# Redesigning a minibinder for polyamine modulated factor 1

The target is polyamine modulated factor 1 from Sauria, possibly a single domain of it. Its site is mostly helical, with many aliphatic and aromatic side chains alongside charged ones.

Target sequence: EIVPQKSCSSGTAAPPSNPSLEQLLDYIVDVSLRKIVEAGSYHRFAKCYSHLYKAQPELTKCVYNQLISHLQTSFREEIQDLKEEGNLSVLFKSLDELAEEEDIHSAVVPYLLKQHRFLQKAIKEKEEANSWLAEAVLAGRKRIADLQEEIRKSKEEWQAVAQEGQQIVSSLDEL

The binder has 69 residues and meets the target with two helices.

Starting sequence: GKEELKEQVRGAEEEAHEAIEELKEQLEEIKEKSGASEEADQAISALDSLKRAVDRLARAIIELIEEAS

This is the structural model for those sequences.
């Protein structure tokens, strides 16, 4: 069964042209998490665990999802602790005001825009490939169903011919 | 193999480090131009802690790859 995943996709907005320091931090965290997790993708995980994957594919997927979910949660909690421990929202607000007075602009924004566009393109390409594969699977299932119906009809036709032949033979025996 | 996967994770880790270092440079510029040394230094220290968090995440995924055999 193929389920559309559009309800779970979160589009990453392009960074603003003059983001706050806290916005830059959040964007770096999000991009870093996504790129590191993508490098350890399920496809690569399944290759490394080929024996378990072949024996129990659903268990392998479940283990991967739990491990990745735990790592993502632990990382997000570390970042939240970092923000709270240092009072970073207040600190960055003060520094943002100073940066604006000095007309200081982020050198990070062009890099983040490049990474954002790369990730958006990769997500879109995977979504299009999934949609194309889903259409191919449905078309294949329809072809199989059509062939099965043709086989069933052919069997019924052969059975009818055989039944008529048997009736003819039976009629001849009455003479 | 495994070594190529680990290399990709380390590459992503290095890219995160580069972004963090650029943000630190912005904070150094604010420090230099505004004289807000304590605030900028505290923010820079927090970014070093972020780098360590990124390293722990990358290392955990590398260890997951290692234990696949």
């Amino acid at each position: 069964e193929i389920v559309p995943q559009k309800s779970c996709s979160s589009g990453t907005a392009a960074p603003p042209s003059n983001p706050s320091l806290e916005q830059l931090l959040d964007y770096i965290v999000d991009v870093s998490l996504r790129k590191i997790v993508e490098a350890g993708s399920y496809h690569r995980f399944a290759k490394c665990y080929s024996h378990l994957y072949k024996a129990q594919p659903e268990l392998t997927k479940c283990v991967y999802n739990q491990l990745i979910s735990h790592l993502q949660t632990s990382f997000r909690e570390e970042i939240q602790d970092l923000k709270e421990e240092g009072n970073l929202s207040v600190l960055f607000k003060s520094l943002d005001e100073l940066a604006e007075e000095e007309d200081i602009h982020s050198a990070v924004v062009p890099y983040l825009l490049k990474q954002h566009r790369f990730l958006q393109k990769a997500i879109k390409e995977k979504e299009e490939a999934n949609s194309w594969l889903a259409e191919a699977v449905l078309a294949g299932r329809k072809r199989i169903a059509d062939l099965q119906e043709e086989i069933r009809k052919s069997k019924e036709e052969w059975q009818a011919v055989a039944q008529e032949g048997q009736q003819i033979v039976s009629s001849l025996d009455e003479l | 193999g495994k070594e190529e996967l680990k290399e990709q994770v380390r590459g992503a880790e290095e890219e995160a480090h580069e972004a963090i270092e650029e943000l630190k440079e912005q904070l150094e510029e604010i420090k230099e131009k505004s004289g807000a040394s304590e605030e900028a230094d505290q923010a820079i220290s927090a970014l070093d802690s972020l780098k360590r968090a990124v390293d722990r995440l990358a290392r955990a995924i590398i260890e997951l790859i290692e234990e696949a055999s």

All structures and effects here come from a predictive model, not from measurement, and real binding may differ. Each design is compared with the parent sequence, the best so far. Replaced residues always belong to the binder, and the partners they touch to the target.

## Design 1: I30W, S34H, I61K

In helix 1, I30 touches target A99 and I104, and S34 touches L98. In helix 2, I61 meets I36 and V37. What follows from replacing all three?

Result: Binding is predicted to weaken greatly, and the binder cannot be placed reliably. Tryptophan's bulk or lysine's charge among hydrophobic neighbours could be responsible.

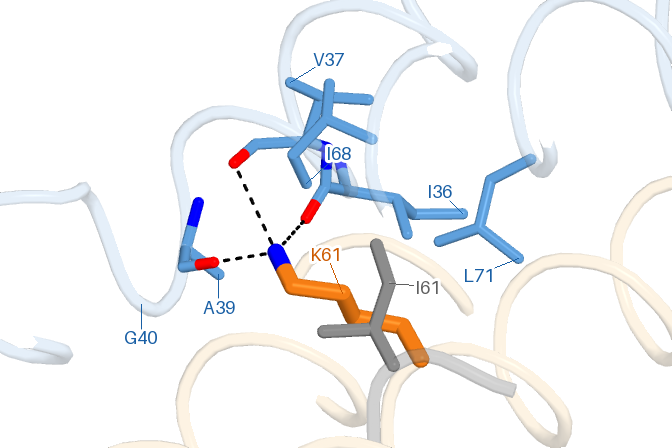
I61K is shown near target I36, V37 and L71, with the old side chain gray, the new one orange and target residues blue. Throughout, dashed lines are the polar contacts of just the one model drawn; some don't hold up in repeat predictions, and the text doesn't count them.

## Design 2: L23N, I30V, L50F

Helix 1's L23 rests against target L24 and I28, and I30 against A99 and I104. Helix 2's L50 meets V29. How do these replacements fare?

Result: They are predicted to weaken binding sharply, leaving no trustworthy arrangement. Asparagine and valine may sacrifice hydrophobic packing, while phenylalanine may crowd the site.

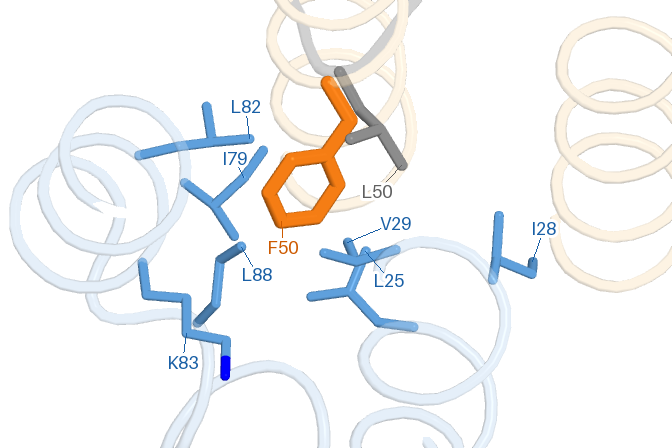
L50F is overlaid on the parent's pose, near target L25, V29 and I79.

## Design 3: Q8D, L64Y

Q8, in helix 1, hydrogen-bonds to target R44, while L64, in helix 2, touches L67. What do an acid and an aromatic ring do here?

Result: The pair is predicted to strengthen binding and enters the parent sequence. D8 forms a salt bridge with R44, and Y64 reaches F45 as well as L67. Charge pairing, broader packing or both could explain the gain.

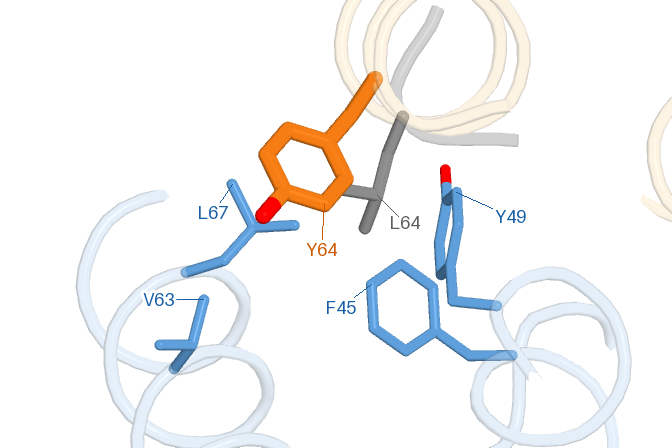
L64Y is shown with target F45, Y49 and L67.

## Design 4: A19N, S34D

Along helix 1, A19 contacts target I28 and Y111, and S34 contacts L98. How does greater polarity affect them?

Result: Binding is predicted to weaken, so the parent sequence stays. N19 keeps the same partners but brings an amide to a largely nonpolar surface. D34 lies near target E101 and E102, which probably repel it.

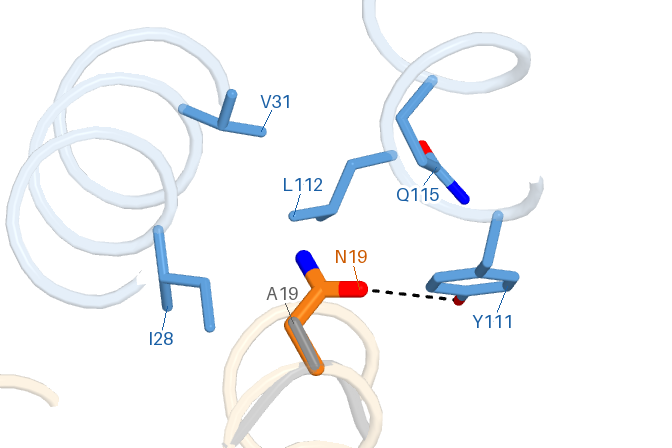
A19N is shown with target I28, Y111 and L112.

## Design 5: L27I

L27, in helix 1, leans on target L21. Does moving its branch point matter?

Result: Predicted binding is essentially unchanged, and leucine stays. I27 still touches L21, suggesting that either aliphatic shape serves.

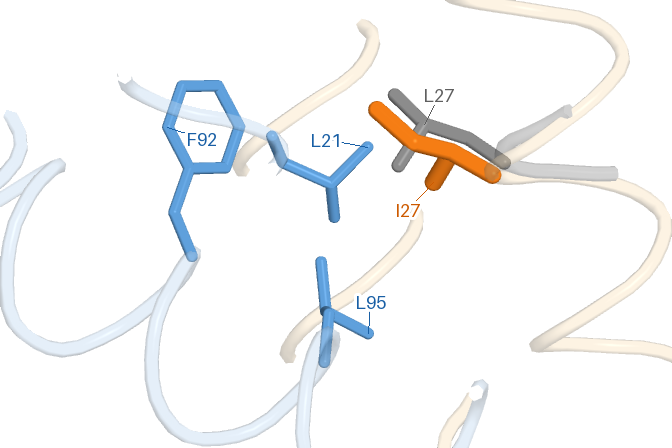
L27I is shown with target L21, F92 and L95.

## Design 6: L5Q, L23Y

In helix 1, L5 touches target R44, and L23 touches L24, I28 and V108. What happens when both side chains can hydrogen-bond?

Result: Binding is predicted to hold steady, and neither replacement is kept. Q5 bonds to the target backbone at A39 and S41. Y23 does so at L21 and reaches F92, which binder A43 no longer touches. The new bonds may only repay the cost of shedding water.

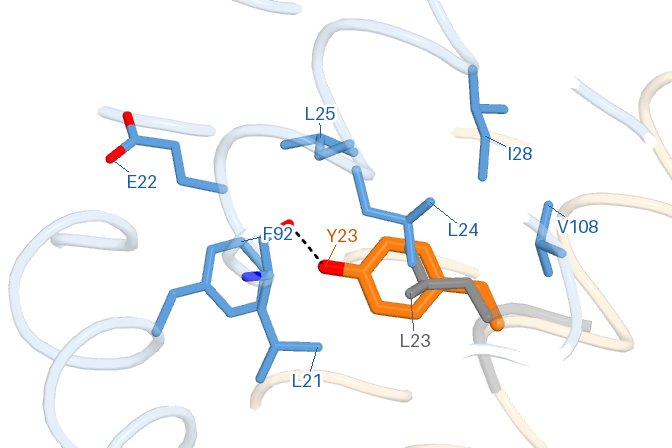
L23Y is shown with target L21, L24, I28 and F92.

## Design 7: K33T, R56H

K33, in helix 1, lies against target E102 and I104. R56, in helix 2, forms a salt bridge with E78. How do shorter side chains compare?

Result: These replacements are predicted to weaken binding and are dropped. T33 loses I104, and H56 makes a hydrogen bond with E78 in place of the salt bridge. Long, positive side chains probably suit these acidic neighbours better.

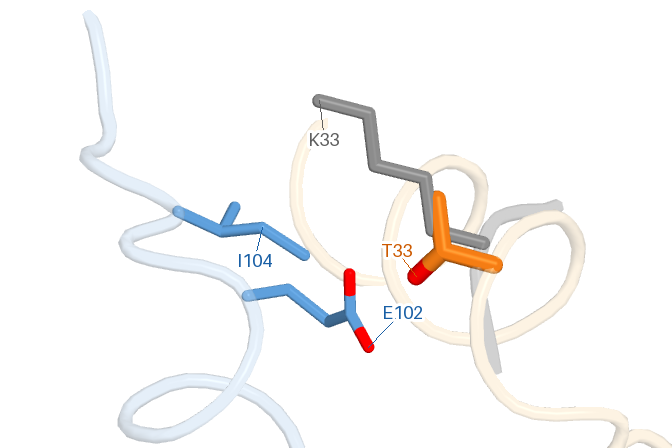
K33T is shown with target E102 and I104.

## Design 8: A19L

Helix 1's A19 offers just a methyl group to target I28 and Y111. What does leucine change?

Result: Leucine is predicted to strengthen binding and joins the parent sequence. It keeps both partners and adds L112, probably filling hydrophobic space that alanine leaves open. Nearby, target Y111 trades a hydrogen bond with binder E15 for one with binder E18.

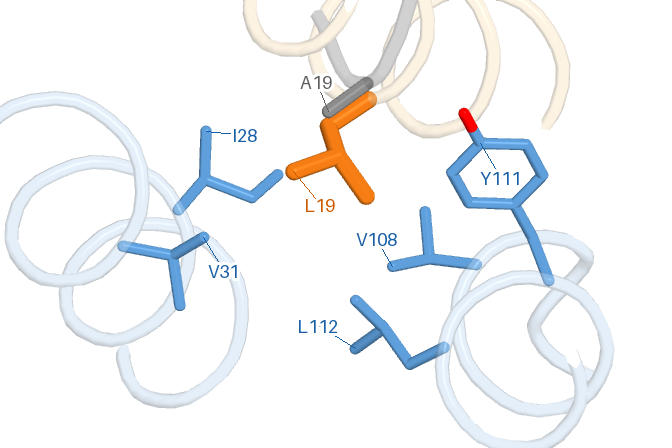
A19L is shown with target I28, Y111 and L112.

## Design 9: A12W

A12, also in helix 1, sits against target K35 and I36. What comes of enlarging this alanine?

Result: The replacement is predicted to weaken binding and is discarded. W12 retains K35 but loses I36, and binder A16, Q26 and L50 also lose contacts. The ring may be too large for the helix to settle closely.

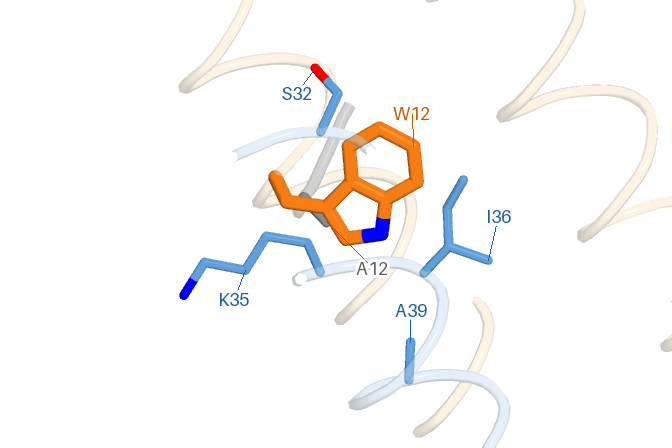
A12W is shown with target S32, K35 and I36.

## Design 10: A16G, E22A

Within helix 1, A16 touches target S32, and E22 touches V108 and Y111. What does trimming both do?

Result: Predicted binding stays about level, and the parent sequence stands. G16 only grazes S32, as A22 does V108, so the original contacts may contribute little.

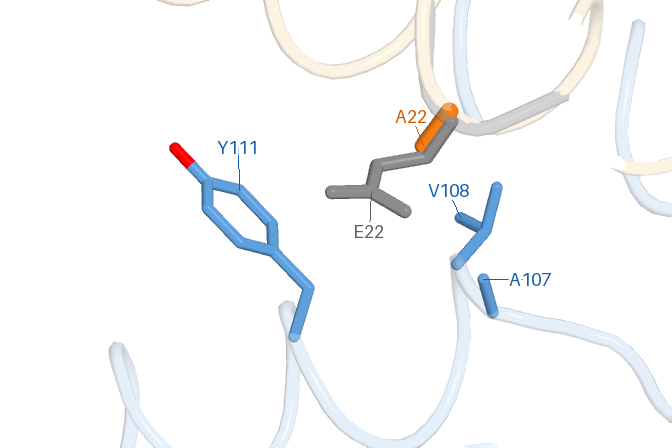
E22A is shown with target A107, V108 and Y111.

## Design 11: L5V, I61V, Y64L

Helix 1's L5 meets target R44. In helix 2, I61 touches I36 and L71, while Y64 touches L67 and has a backbone hydrogen bond with Y49. How do smaller hydrophobic residues perform?

Result: Little change in binding is predicted, and none is adopted. V5 keeps R44, V61 keeps only I36, and L64 contacts F45 and L67. These positions seem to tolerate some variation in nonpolar size.

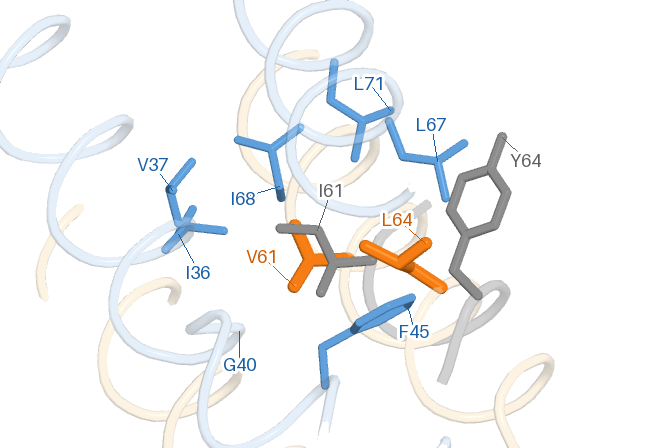
Y64L and I61V are shown with target I36, F45, L67 and L71.

## Design 12: L19E, L27Y, R56L

In helix 1, L19 contacts target I28, Y111 and L112, and L27 contacts L21. Helix 2's R56 pairs with E78. What is the combined effect?

Result: Binding is predicted to weaken severely, with no dependable placement of the binder. Burying glutamate, enlarging position 27 and removing the salt bridge are all plausible causes.

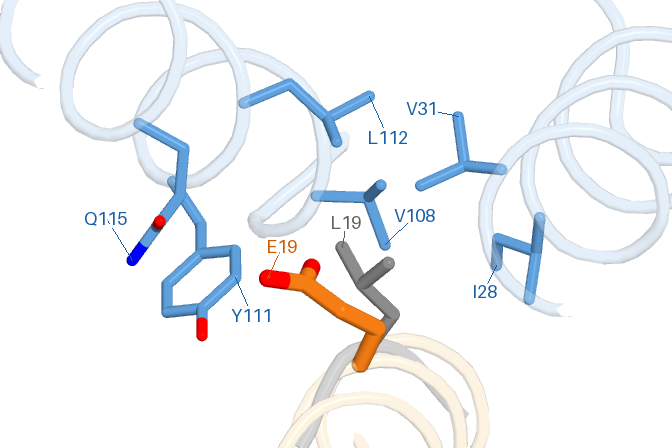
L19E is overlaid on the parent's pose, near target I28, Y111 and L112.

## Design 13: L50I, A53V

On helix 2, L50 touches target V29 and I79, and A53 touches F75 and E78. Do beta-branched side chains make a difference?

Result: Predicted binding is much the same, so neither is retained. I50 exchanges V29 for L25, and V53 adds I79, but binder A46 loses target L82. Gains and losses may cancel.

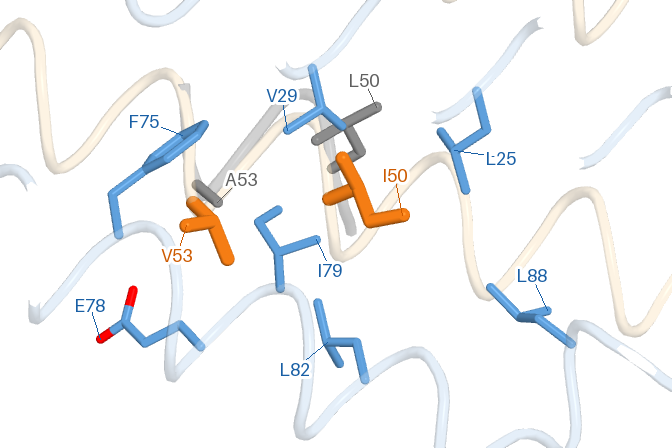
L50I and A53V are shown with target L25, V29, F75 and I79.

## Design 14: S34N

S34, late in helix 1, touches target L98. What does a neutral amide do there?

Result: Binding is predicted to remain similar, and serine stays. N34 reaches E102 as well as L98, presumably without the repulsion an aspartate would meet.

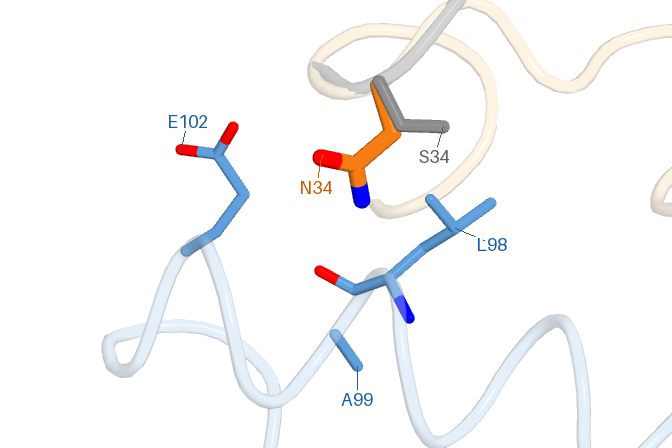
S34N is shown with target L98, A99 and E102.

## Design 15: A43L, L57S

In helix 2, A43 touches target F92, and L57 sits among L33, I36, L71 and F75. What happens when one grows and the other shrinks?

Result: The pair is predicted to weaken binding greatly and is set aside. L43 adds L88, L91 and L95, but S57 keeps only L71. Emptying the hydrophobic cluster around position 57 is the likelier cause, though crowding by L43 remains possible.

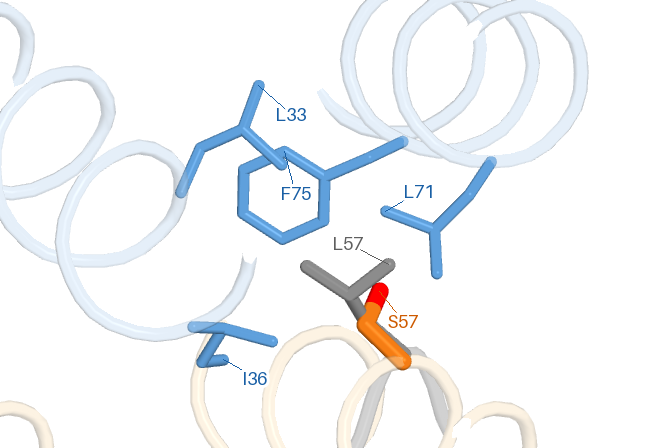
L57S is shown with target L33, I36, L71 and F75.

## Design 16: L5V, A16G, S34N

Along helix 1, L5 touches target R44, A16 touches S32, and S34 touches L98. How do these familiar replacements behave together?

Result: Together they are predicted to strengthen binding, and all are kept. V5 holds R44, G16 brushes I28 and S32, and N34 adds E102, while binder I65 gains target C48. Each replacement also appears in a design with little predicted effect, and the contacts do not clearly explain this gain.

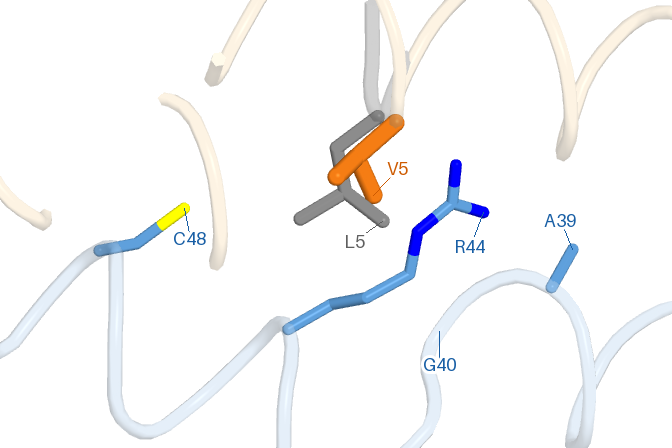
L5V is shown with target A39, R44 and C48.

## L5V, Q8D, A16G, A19L, S34N and L64Y together

Design 16 is the best overall. It is predicted to bind far more strongly than the starting sequence, through a confidently modelled interface.

Final sequence: GKEEVKEDVRGAEEEGHELIEELKEQLEEIKEKNGASEEADQAISALDSLKRAVDRLARAIIEYIEEAS

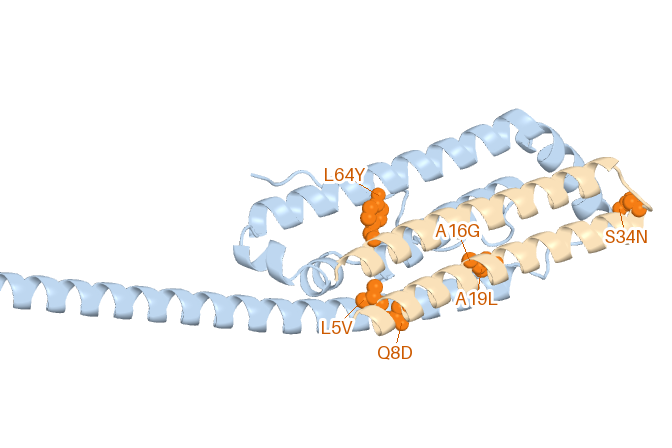
The final complex has the target in pale blue and the binder in pale orange, with side chains that differ from the start as orange spheres.

## What this target wants

The predictions favor a hydrophobic face spanning both binder helices. Leucine at position 19, against target I28 and Y111, is the only gain traced to a single replacement. Binder L57 appears to anchor helix 2 among target L33, I36, L71 and F75, with binder L23, I30, L50 and I61 extending the face, although this evidence comes from combined replacements.

Around that face, the predictions favor complementary charges: binder D8 with target R44, binder R56 with target E78, and binder K33 near target E102. They also favor a small residue at binder position 12 and an uncharged serine or asparagine at 34. Conservative aliphatic replacements appear tolerated at 5, 27, 50 and 61.

The predictions disfavor tryptophan at 12 and, with less certain attribution, polar or charged residues at 19, 57 and 61, an acid at 34, and loss of the positive residues at 33 and 56.